The target is a cold shock domain-containing protein from a Deltaproteobacteria bacterium.

Target sequence: MPAGPKSKGKIKKMVRDRGFGFIRGDDGKEVFFHRSGLNAGEYDVLNEGDIVEYIVQEGPRGARAEHVRHATAESATA

Starting antibody Fv, numbered sequentially along each chain: VH: QVQLVQSGAEVKKPGSSVKVSCKASGGNFNNLEISWVRQAPGQGLEWMGGILIRYDAPNYAQKFQGRVTITADESSAYMELSSLRSEDTAVYYCATIPLKREYGAFDYWGQGTLVTVSS VL: DIQMTQSPSTLSASVGDRVTITCRASQNIGTSLAWYQQKPGKAPNLLIYKASNLWTGVPSRFSGSGSGTEFTLTISSLQPDDLATYYCQQSRNIKTFGQGTKVEVK

Predicted structure:
């Protein structure tokens, strides 16, 4: 399990030629993520519009999402 | 239209660190990805790492993970390489890609900085 | 990291020859590939982006092709100004350069 609080959002854009993308968080903030912060094959199964969960890493010039993956059915509390 | 000017040549002893700067002008610095590429004498190009300035989001080649740190301020990017060895003697280039560019090709390069590591 | 392998390492050719350089990726990179030309003592210059698109100001004798794992740079008629070392570079996951192909005069 990744450490830290999980965030949830929707993939806004993927730049597949460069291996990164952006998430619109449920809090309305846009967060960057990069393929190199994911396991092999994880980036390739993500698509624009997918609902994802992630861990936000804060930096001096902005935030970055780590451990990006599809939101589980458990988080939907069905 | 982006211009990249790097800091001057360095002579370093093994075991020390070097920090090379790359000053960008002629564009919006926050809208750049800046990468560092080195070339040892007579050898090929080797990508070390890069940073998306707006997000303070560095990435590193596996070979350099743990030895290289890439940072930026308002107009310059920096590459610091620690625990230097003679094999680190090389010309170090910075190069850019606009953040919004859909492809990952470097269109502007700095002039290069020679770092010599010798006893 | 994705490994890029160029062949040949060195190529001797005469002015006017058709020159072909190949680049092979260790995994599928789609069209996320660029080609560069480098002359001694100078920074590399971009030639081709996105596998097949000619960069601004690059002569039309240069062309690129390929997708997936296999890519080709072609110079249709070698000129003296084309004597240089050529590198491929993938961008699908971080960046990786090929080891280079030196083109020399026969």
């Amino acid at each position: 399990m990744p450490a830290g609080p999980k965030s949830k959002g929707k993939i806004k854009k993927m730049v597949r030629d460069r291996g990164f993308g952006f998430i619109r968080g449920d809090d309305g903030k846009e967060v960057f993520f990069h393929r190199s912060g994911l396991n092999a094959g994880e980036y390739d199964v993500l698509n624009e519009g997918d609902i994802v969960e992630y861990i936000v890493q804060e930096g001096p010039r902005g935030a970055r999402a780590e451990h990006v993956r599809h939101a589980t059915a458990e988080s939907a509390t069905a | 239209q982006v211009q990249l000017v790097q800091s001057g040549a360095e002579v370093k002893k093994p075991g020390s660190s070097v920090k090379v700067s790359c000053k960008a002008s002629g564009g919006n610095f926050n809208n750049l990805e800046i990468s560092w590429v080195r070339q040892a004498p007579g050898q090929g190009l080797e990508w070390m790492g890069g940073i998306l300035i707006r997000y303070d989001a560095p990435n590193y080649a596996q070979k350099f993970q743990g030895r290289v740190t890439i940072t930026a301020d308002e107009s310059s990017a920096y590459m610091e390489l620690s625990s230097l060895r003679s094999e680190d003697t090389a010309v170090y280039y910075c190069a850019t890609i606009p953040l919004k560019r859909e492809y990952g090709a470097f269109d502007y390069w700095g002039q290069g900085t020679l770092v010599t590591v010798s006893s | 990291d994705i490994q890029m392998t160029q062949s040949p390492s060195t190529l001797s050719a005469s002015v006017g020859d058709r020159v072909t350089i190949t680049c092979r990726a260790s995994q599928n990179i789609g069209t996320s590939l660029a080609w560069y030309q480098q002359k001694p003592g100078k920074a590399p210059n971009l030639l081709i982006y996105k596998a097949s698109n000619l960069w601004t100001g690059v002569p039309s004798r240069f062309s690129g092709s390929g997708s997936g794992t296999e890519f080709t740079l072609t110079i249709s008629s070698l000129q003296p100004d084309d004597l240089a070392t050529y590198y491929c570079q993938q961008s699908r996951n971080i960046k990786t350069f090929g080891q280079g192909t030196k083109v020399e005069v026969k």

All structures and effects described here are computed, and none has been confirmed by experiment.

The first step is light S32Q/S91G. Light S32 in CDR-L1 packs against and hydrogen-bonds to target D17, while light S91 in CDR-L3 bonds to that residue's backbone. The predicted complex appears less stable than the baseline, here the starting design. No reliable pose emerges, perhaps because two small hydroxyl groups suited to D17 are removed together.

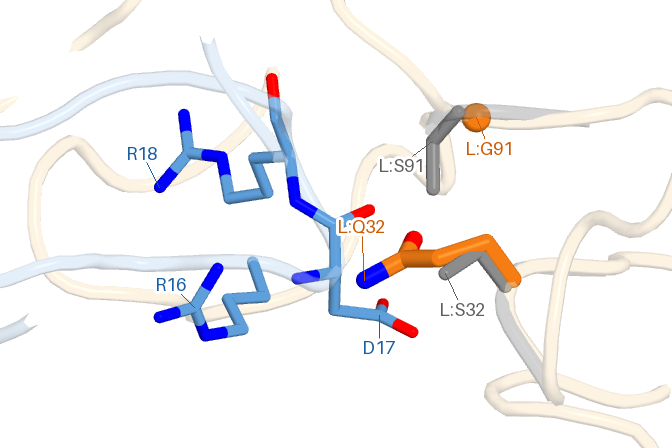
Light S32Q/S91G laid onto the baseline pose near target R16, D17 and R18, with old side chains gray, new ones orange and target residues blue. Throughout, dashed lines are the polar contacts of just the one model drawn; only those that persist from model to model count as bonds in the text.

Next comes heavy L52I/D56G in CDR-H2, where L52 rests on target F20 and F32, and D56 on target P60 and R61. The binder is predicted to bind about as strongly as before, and the baseline stays. Isoleucine keeps both aromatic contacts, glycine only grazes R61, and heavy L99 gains contact with target F20. The retained hydrophobic packing may explain the tolerance.

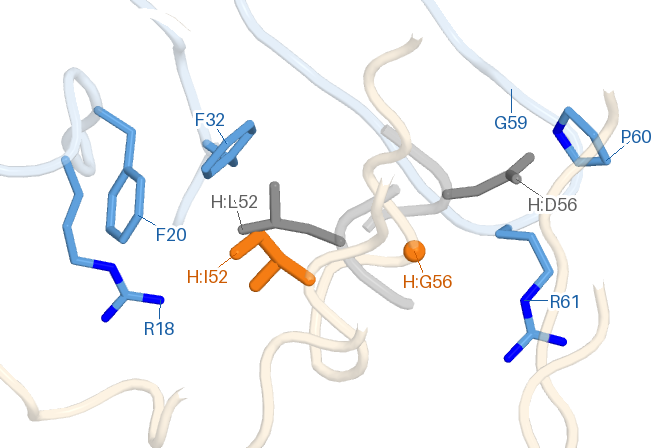
Heavy L52I/D56G with target F20, F32, P60 and R61.

Heavy Y103F/light R92F alters both CDR3 loops. Heavy Y103 skims target D17 and R18; light R92 packs and makes a backbone hydrogen bond at the like-charged target R35, and forms a salt bridge with target D44. In the model, binding is no better or worse, so neither substitution is kept. Light F92 preserves the packing and backbone bond, and relief of repulsion may offset the lost salt bridge.

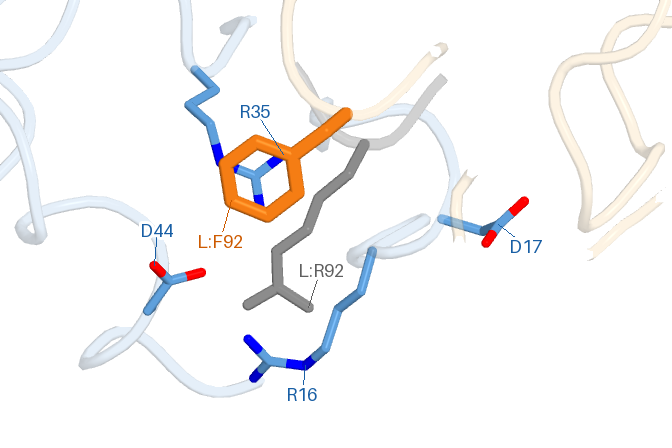
Light R92F with target R35 and D44.

In heavy I53Q/G104Q, the original I53 makes a backbone hydrogen bond to target R61, and G104 in CDR-H3 lies at the fringe of target D17 and R18. Predicted engagement is reduced relative to the baseline. The model cannot place the binder with confidence, and either glutamine could be responsible.

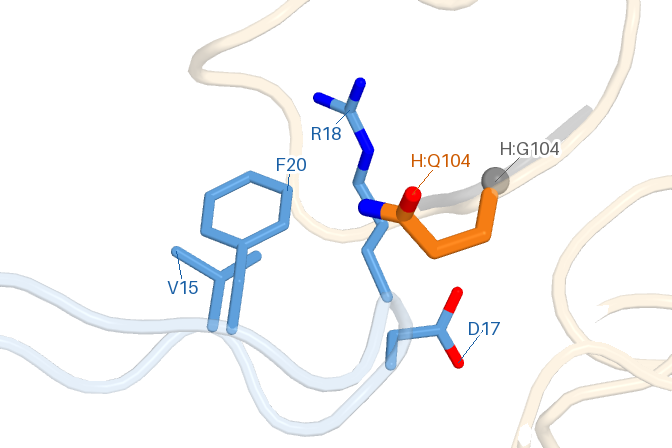
Heavy G104Q overlaid on the baseline pose near target D17 and R18.

Heavy R54N/G104P replaces the same glycine along with a CDR-H2 arginine that just brushes target R61. Predicted affinity goes down, and the pose is uncertain. Proline restricts the backbone where glycine leaves it free, which could distort CDR-H3, although the asparagine may also contribute.

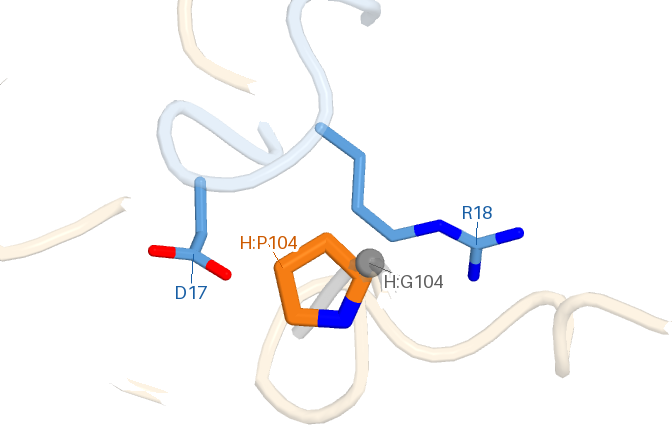
Heavy G104P overlaid on the baseline pose near target D17 and R18.

Heavy R54P/Y103Q changes two residues that make only glancing contact, R54 with target R61 and Y103 with target D17 and R18. Computed affinity is diminished, with no dependable pose. Such faint contacts do not explain the loss; a proline in CDR-H2 or a missing ring in CDR-H3 might alter loop shape.

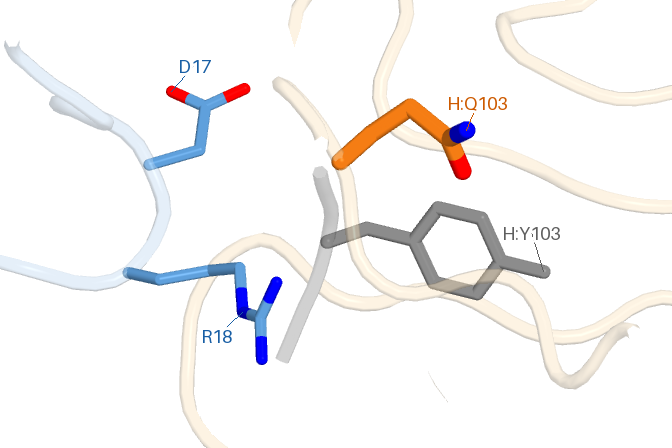
Heavy Y103Q with target D17 and R18.

Heavy G104E changes the glycine beside target D17 and R18 on its own. The modelled complex appears less stable than the baseline, and its arrangement is unresolved. Glutamate could in principle pair with R18, but the position seems to need glycine's small size or backbone freedom, which would also fit the glutamine and proline results.

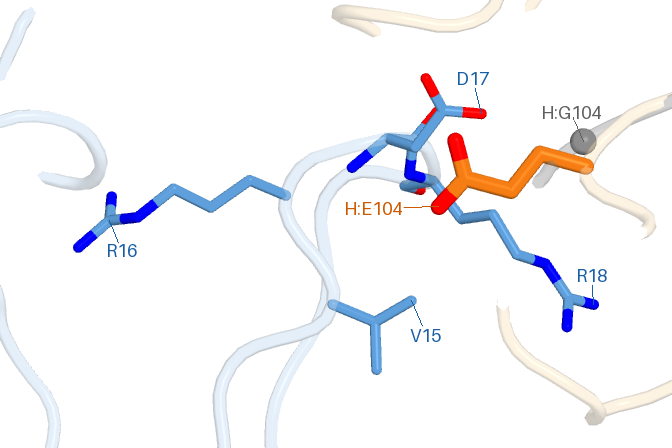
Heavy G104E overlaid on the baseline pose near target V15, R16, D17 and R18.

Heavy A57V enlarges a CDR-H2 side chain that packs on target F32. The binder is predicted to bind more strongly, and this becomes the baseline. Valine packs against target H34 and R64, suggesting that its branched side chain fills space alanine leaves open. Elsewhere, heavy L99 and E102 gain packing on target F20 and V15, while heavy Y55 leaves target F22 and hydrogen bonds to target S36 and R64 are lost.

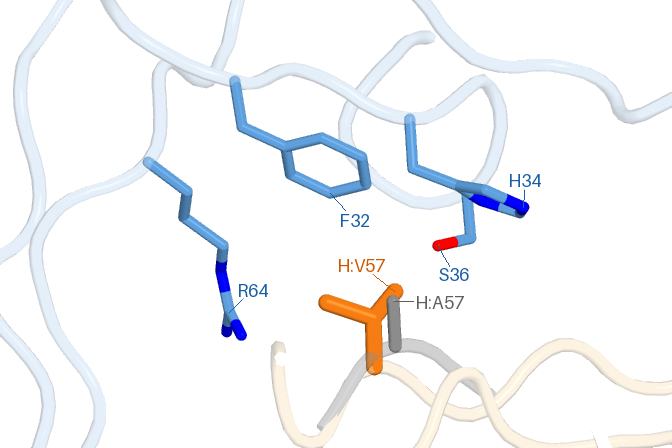
Heavy A57V with target F32, H34, S36 and R64, the previous binder laid onto the new pose.

Light S32Y/N93D replaces two hydrogen-bonding residues, S32 at target D17 and N93 at target R35. In the model, the pair leaves the binder worse at binding and without a trustworthy pose. Aspartate would seem to complement R35, so crowding by tyrosine is a plausible cause, but the two are not tested separately.

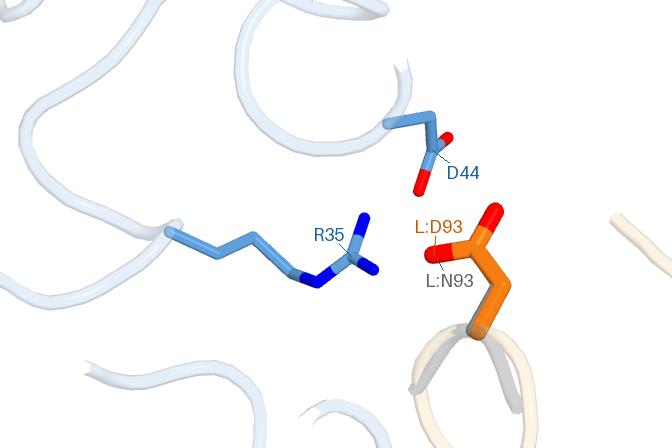
Light N93D overlaid on the baseline pose near target R35 and D44.

The next step is heavy L52F/Y103W. L52 now lies against target F20, F32 and H34, while Y103 remains at the edge of target D17 and R18. Predicted engagement improves, and both substitutions are carried forward. F52 meets the same three rings, plausibly covering them more fully, and W103 stays peripheral. Heavy V57 adds packing on target F32, and light S91 regains its bond to the target D17 backbone. Neither substitution can be credited alone.

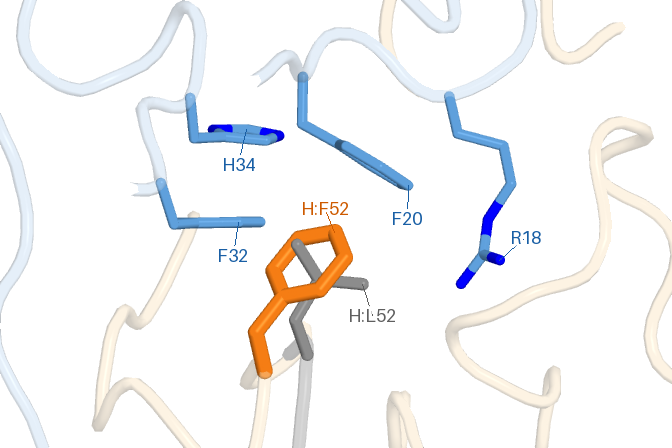
Heavy L52F with target R18, F20, F32 and H34.

Heavy I53Y changes a residue that engages target R61 through a backbone hydrogen bond. Predicted affinity rises, and the tyrosine joins the baseline. It keeps that bond and adds packing on R61, probably because a flat ring lies well against arginine. Heavy R54 and Y55 gain backbone hydrogen bonds with target G62 and R64, though light S91 and N93 each lose a hydrogen bond.

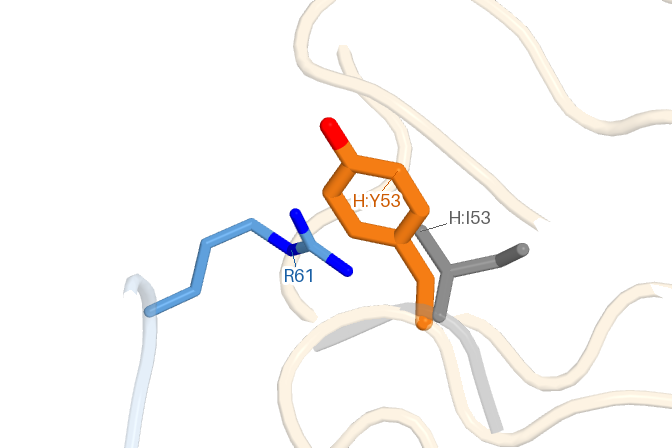
Heavy I53Y with target R61.

Heavy R54Y/G104D follows. R54 now packs on target R61 and bonds backbone to backbone with target G62, while G104 scarcely reaches target R18. Computed affinity is greatly diminished. Yet Y54 packs on R61 and G62 and bonds to the R61 backbone, and D104 forms a salt bridge with R18. Heavy R101 loses its backbone bond to R18 amid other shifts, so replacing the glycine may disturb CDR-H3 by more than the new contacts repay.

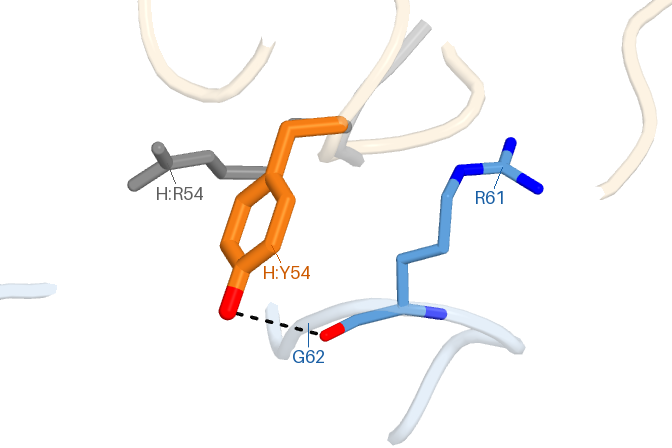
Heavy R54Y with target R61 and G62.

In heavy R101W/light S91K, the original heavy R101 makes a backbone hydrogen bond to target R18, and light S91 sits loosely beside target D17 and R18. The predicted complex appears far less stable than the baseline. Both positions keep their contacts, leaving the drop largely unexplained, although heavy R54 loses its bond to target G62 and heavy Y55 its packing on target F22.

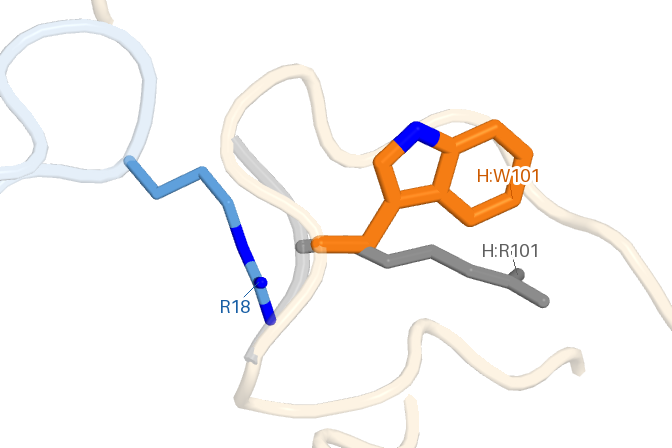
Heavy R101W with target R18.

Heavy E33K/L99N alters the CDR-H1 glutamate that forms a salt bridge with target R18 and the CDR-H3 leucine that packs on target F20. The binder is predicted to bind much more weakly, and no convincing pose is found. Lysine would put a positive charge beside R18, while asparagine is a poor hydrophobic partner for F20.

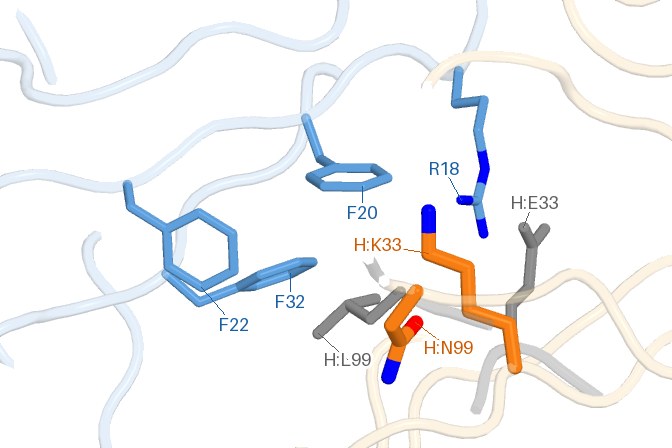
Heavy E33K/L99N overlaid on the baseline pose near target R18, F20, F22 and F32.

Heavy E33A removes the same acidic partner of target R18, with no other change. In the model, the binder is far worse at binding and has no well-defined pose. Since simply deleting the carboxylate suffices, the salt bridge appears to be an anchor, and its loss could also account for the preceding step.

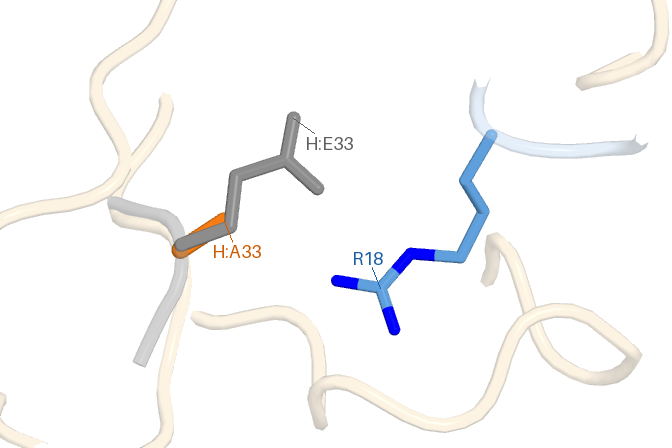
Heavy E33A overlaid on the baseline pose near target R18.

Heavy Y55N replaces a CDR-H2 ring that packs on target F22, F32 and G62, at a position with a backbone hydrogen bond to target R64. Predicted engagement is sharply reduced, and the binder's placement becomes unreliable. Asparagine is probably too small and polar to cover this aromatic surface.

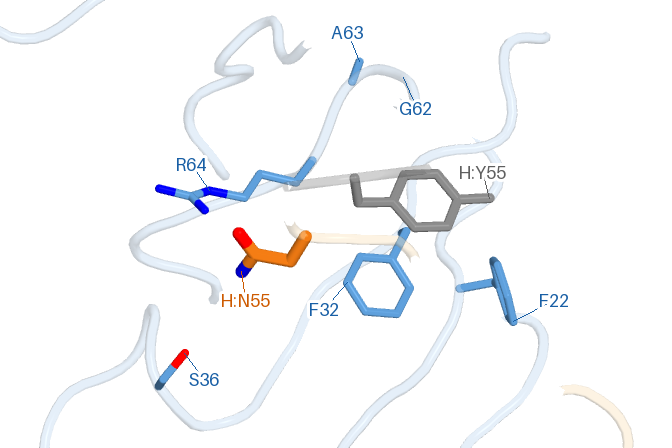
Heavy Y55N with target F22, F32, G62 and R64.

Heavy P58K/W103F changes two peripheral residues, P58 near target S36 and W103 near target R18. Predicted affinity goes up, and both substitutions are kept. K58 makes no persistent contact, and F103 only skims target D17 and R18. Light S91 recovers its bond to the D17 backbone, but heavy R54, D56 and N59 each lose an interaction, so the contacts do not explain the gain.

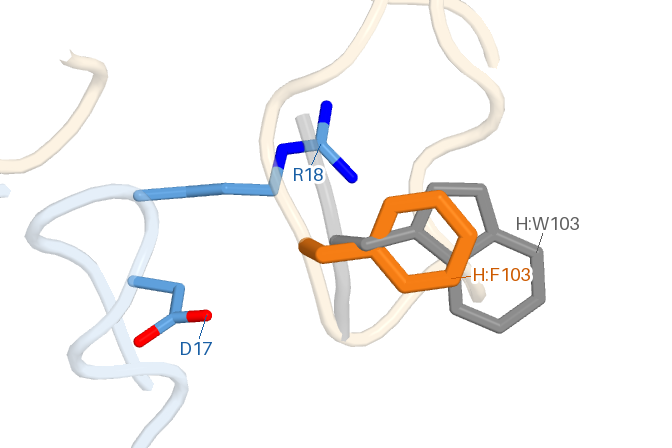
Heavy W103F with target D17 and R18.

This last variant is the best overall, with a confidently modelled interface and far better predicted binding than the start. It carries heavy L52F/I53Y/A57V/P58K/Y103F and an unchanged light chain.

Final sequence: VH: QVQLVQSGAEVKKPGSSVKVSCKASGGNFNNLEISWVRQAPGQGLEWMGGIFYRYDVKNYAQKFQGRVTITADESSAYMELSSLRSEDTAVYYCATIPLKREFGAFDYWGQGTLVTVSS VL: DIQMTQSPSTLSASVGDRVTITCRASQNIGTSLAWYQQKPGKAPNLLIYKASNLWTGVPSRFSGSGSGTEFTLTISSLQPDDLATYYCQQSRNIKTFGQGTKVEVK

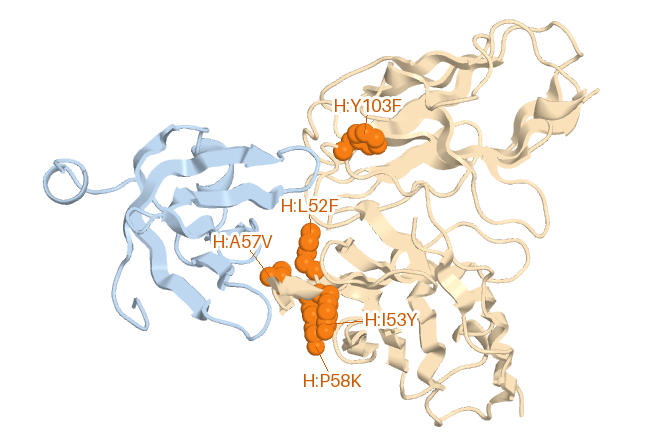
The final complex, with the target pale blue, the binder pale orange and side chains that differ from the start as orange spheres.

Against this target, the predictions favor an acidic residue at heavy 33 to pair with target R18, supported by backbone hydrogen bonds from heavy P98 and R101. They favor ring-shaped or branched hydrophobic side chains over target F20, F32 and H34, supplied by heavy F52, Y55 and V57, and a tyrosine at heavy 53 against target R61. Heavy E102 keeps a salt bridge with target K13, though it is never varied, and light R92 and N93 meet target R35.

With less certainty, because the evidence comes from paired substitutions, the predictions favor small hydroxyl side chains at light 32 and 91 beside target D17, arginine at heavy 54 and an aromatic residue at heavy 103. The changes to avoid are removing or reversing the charge at heavy 33, trading the ring at heavy 55 for a small polar group, and replacing heavy G104, even with a residue that can form a new salt bridge.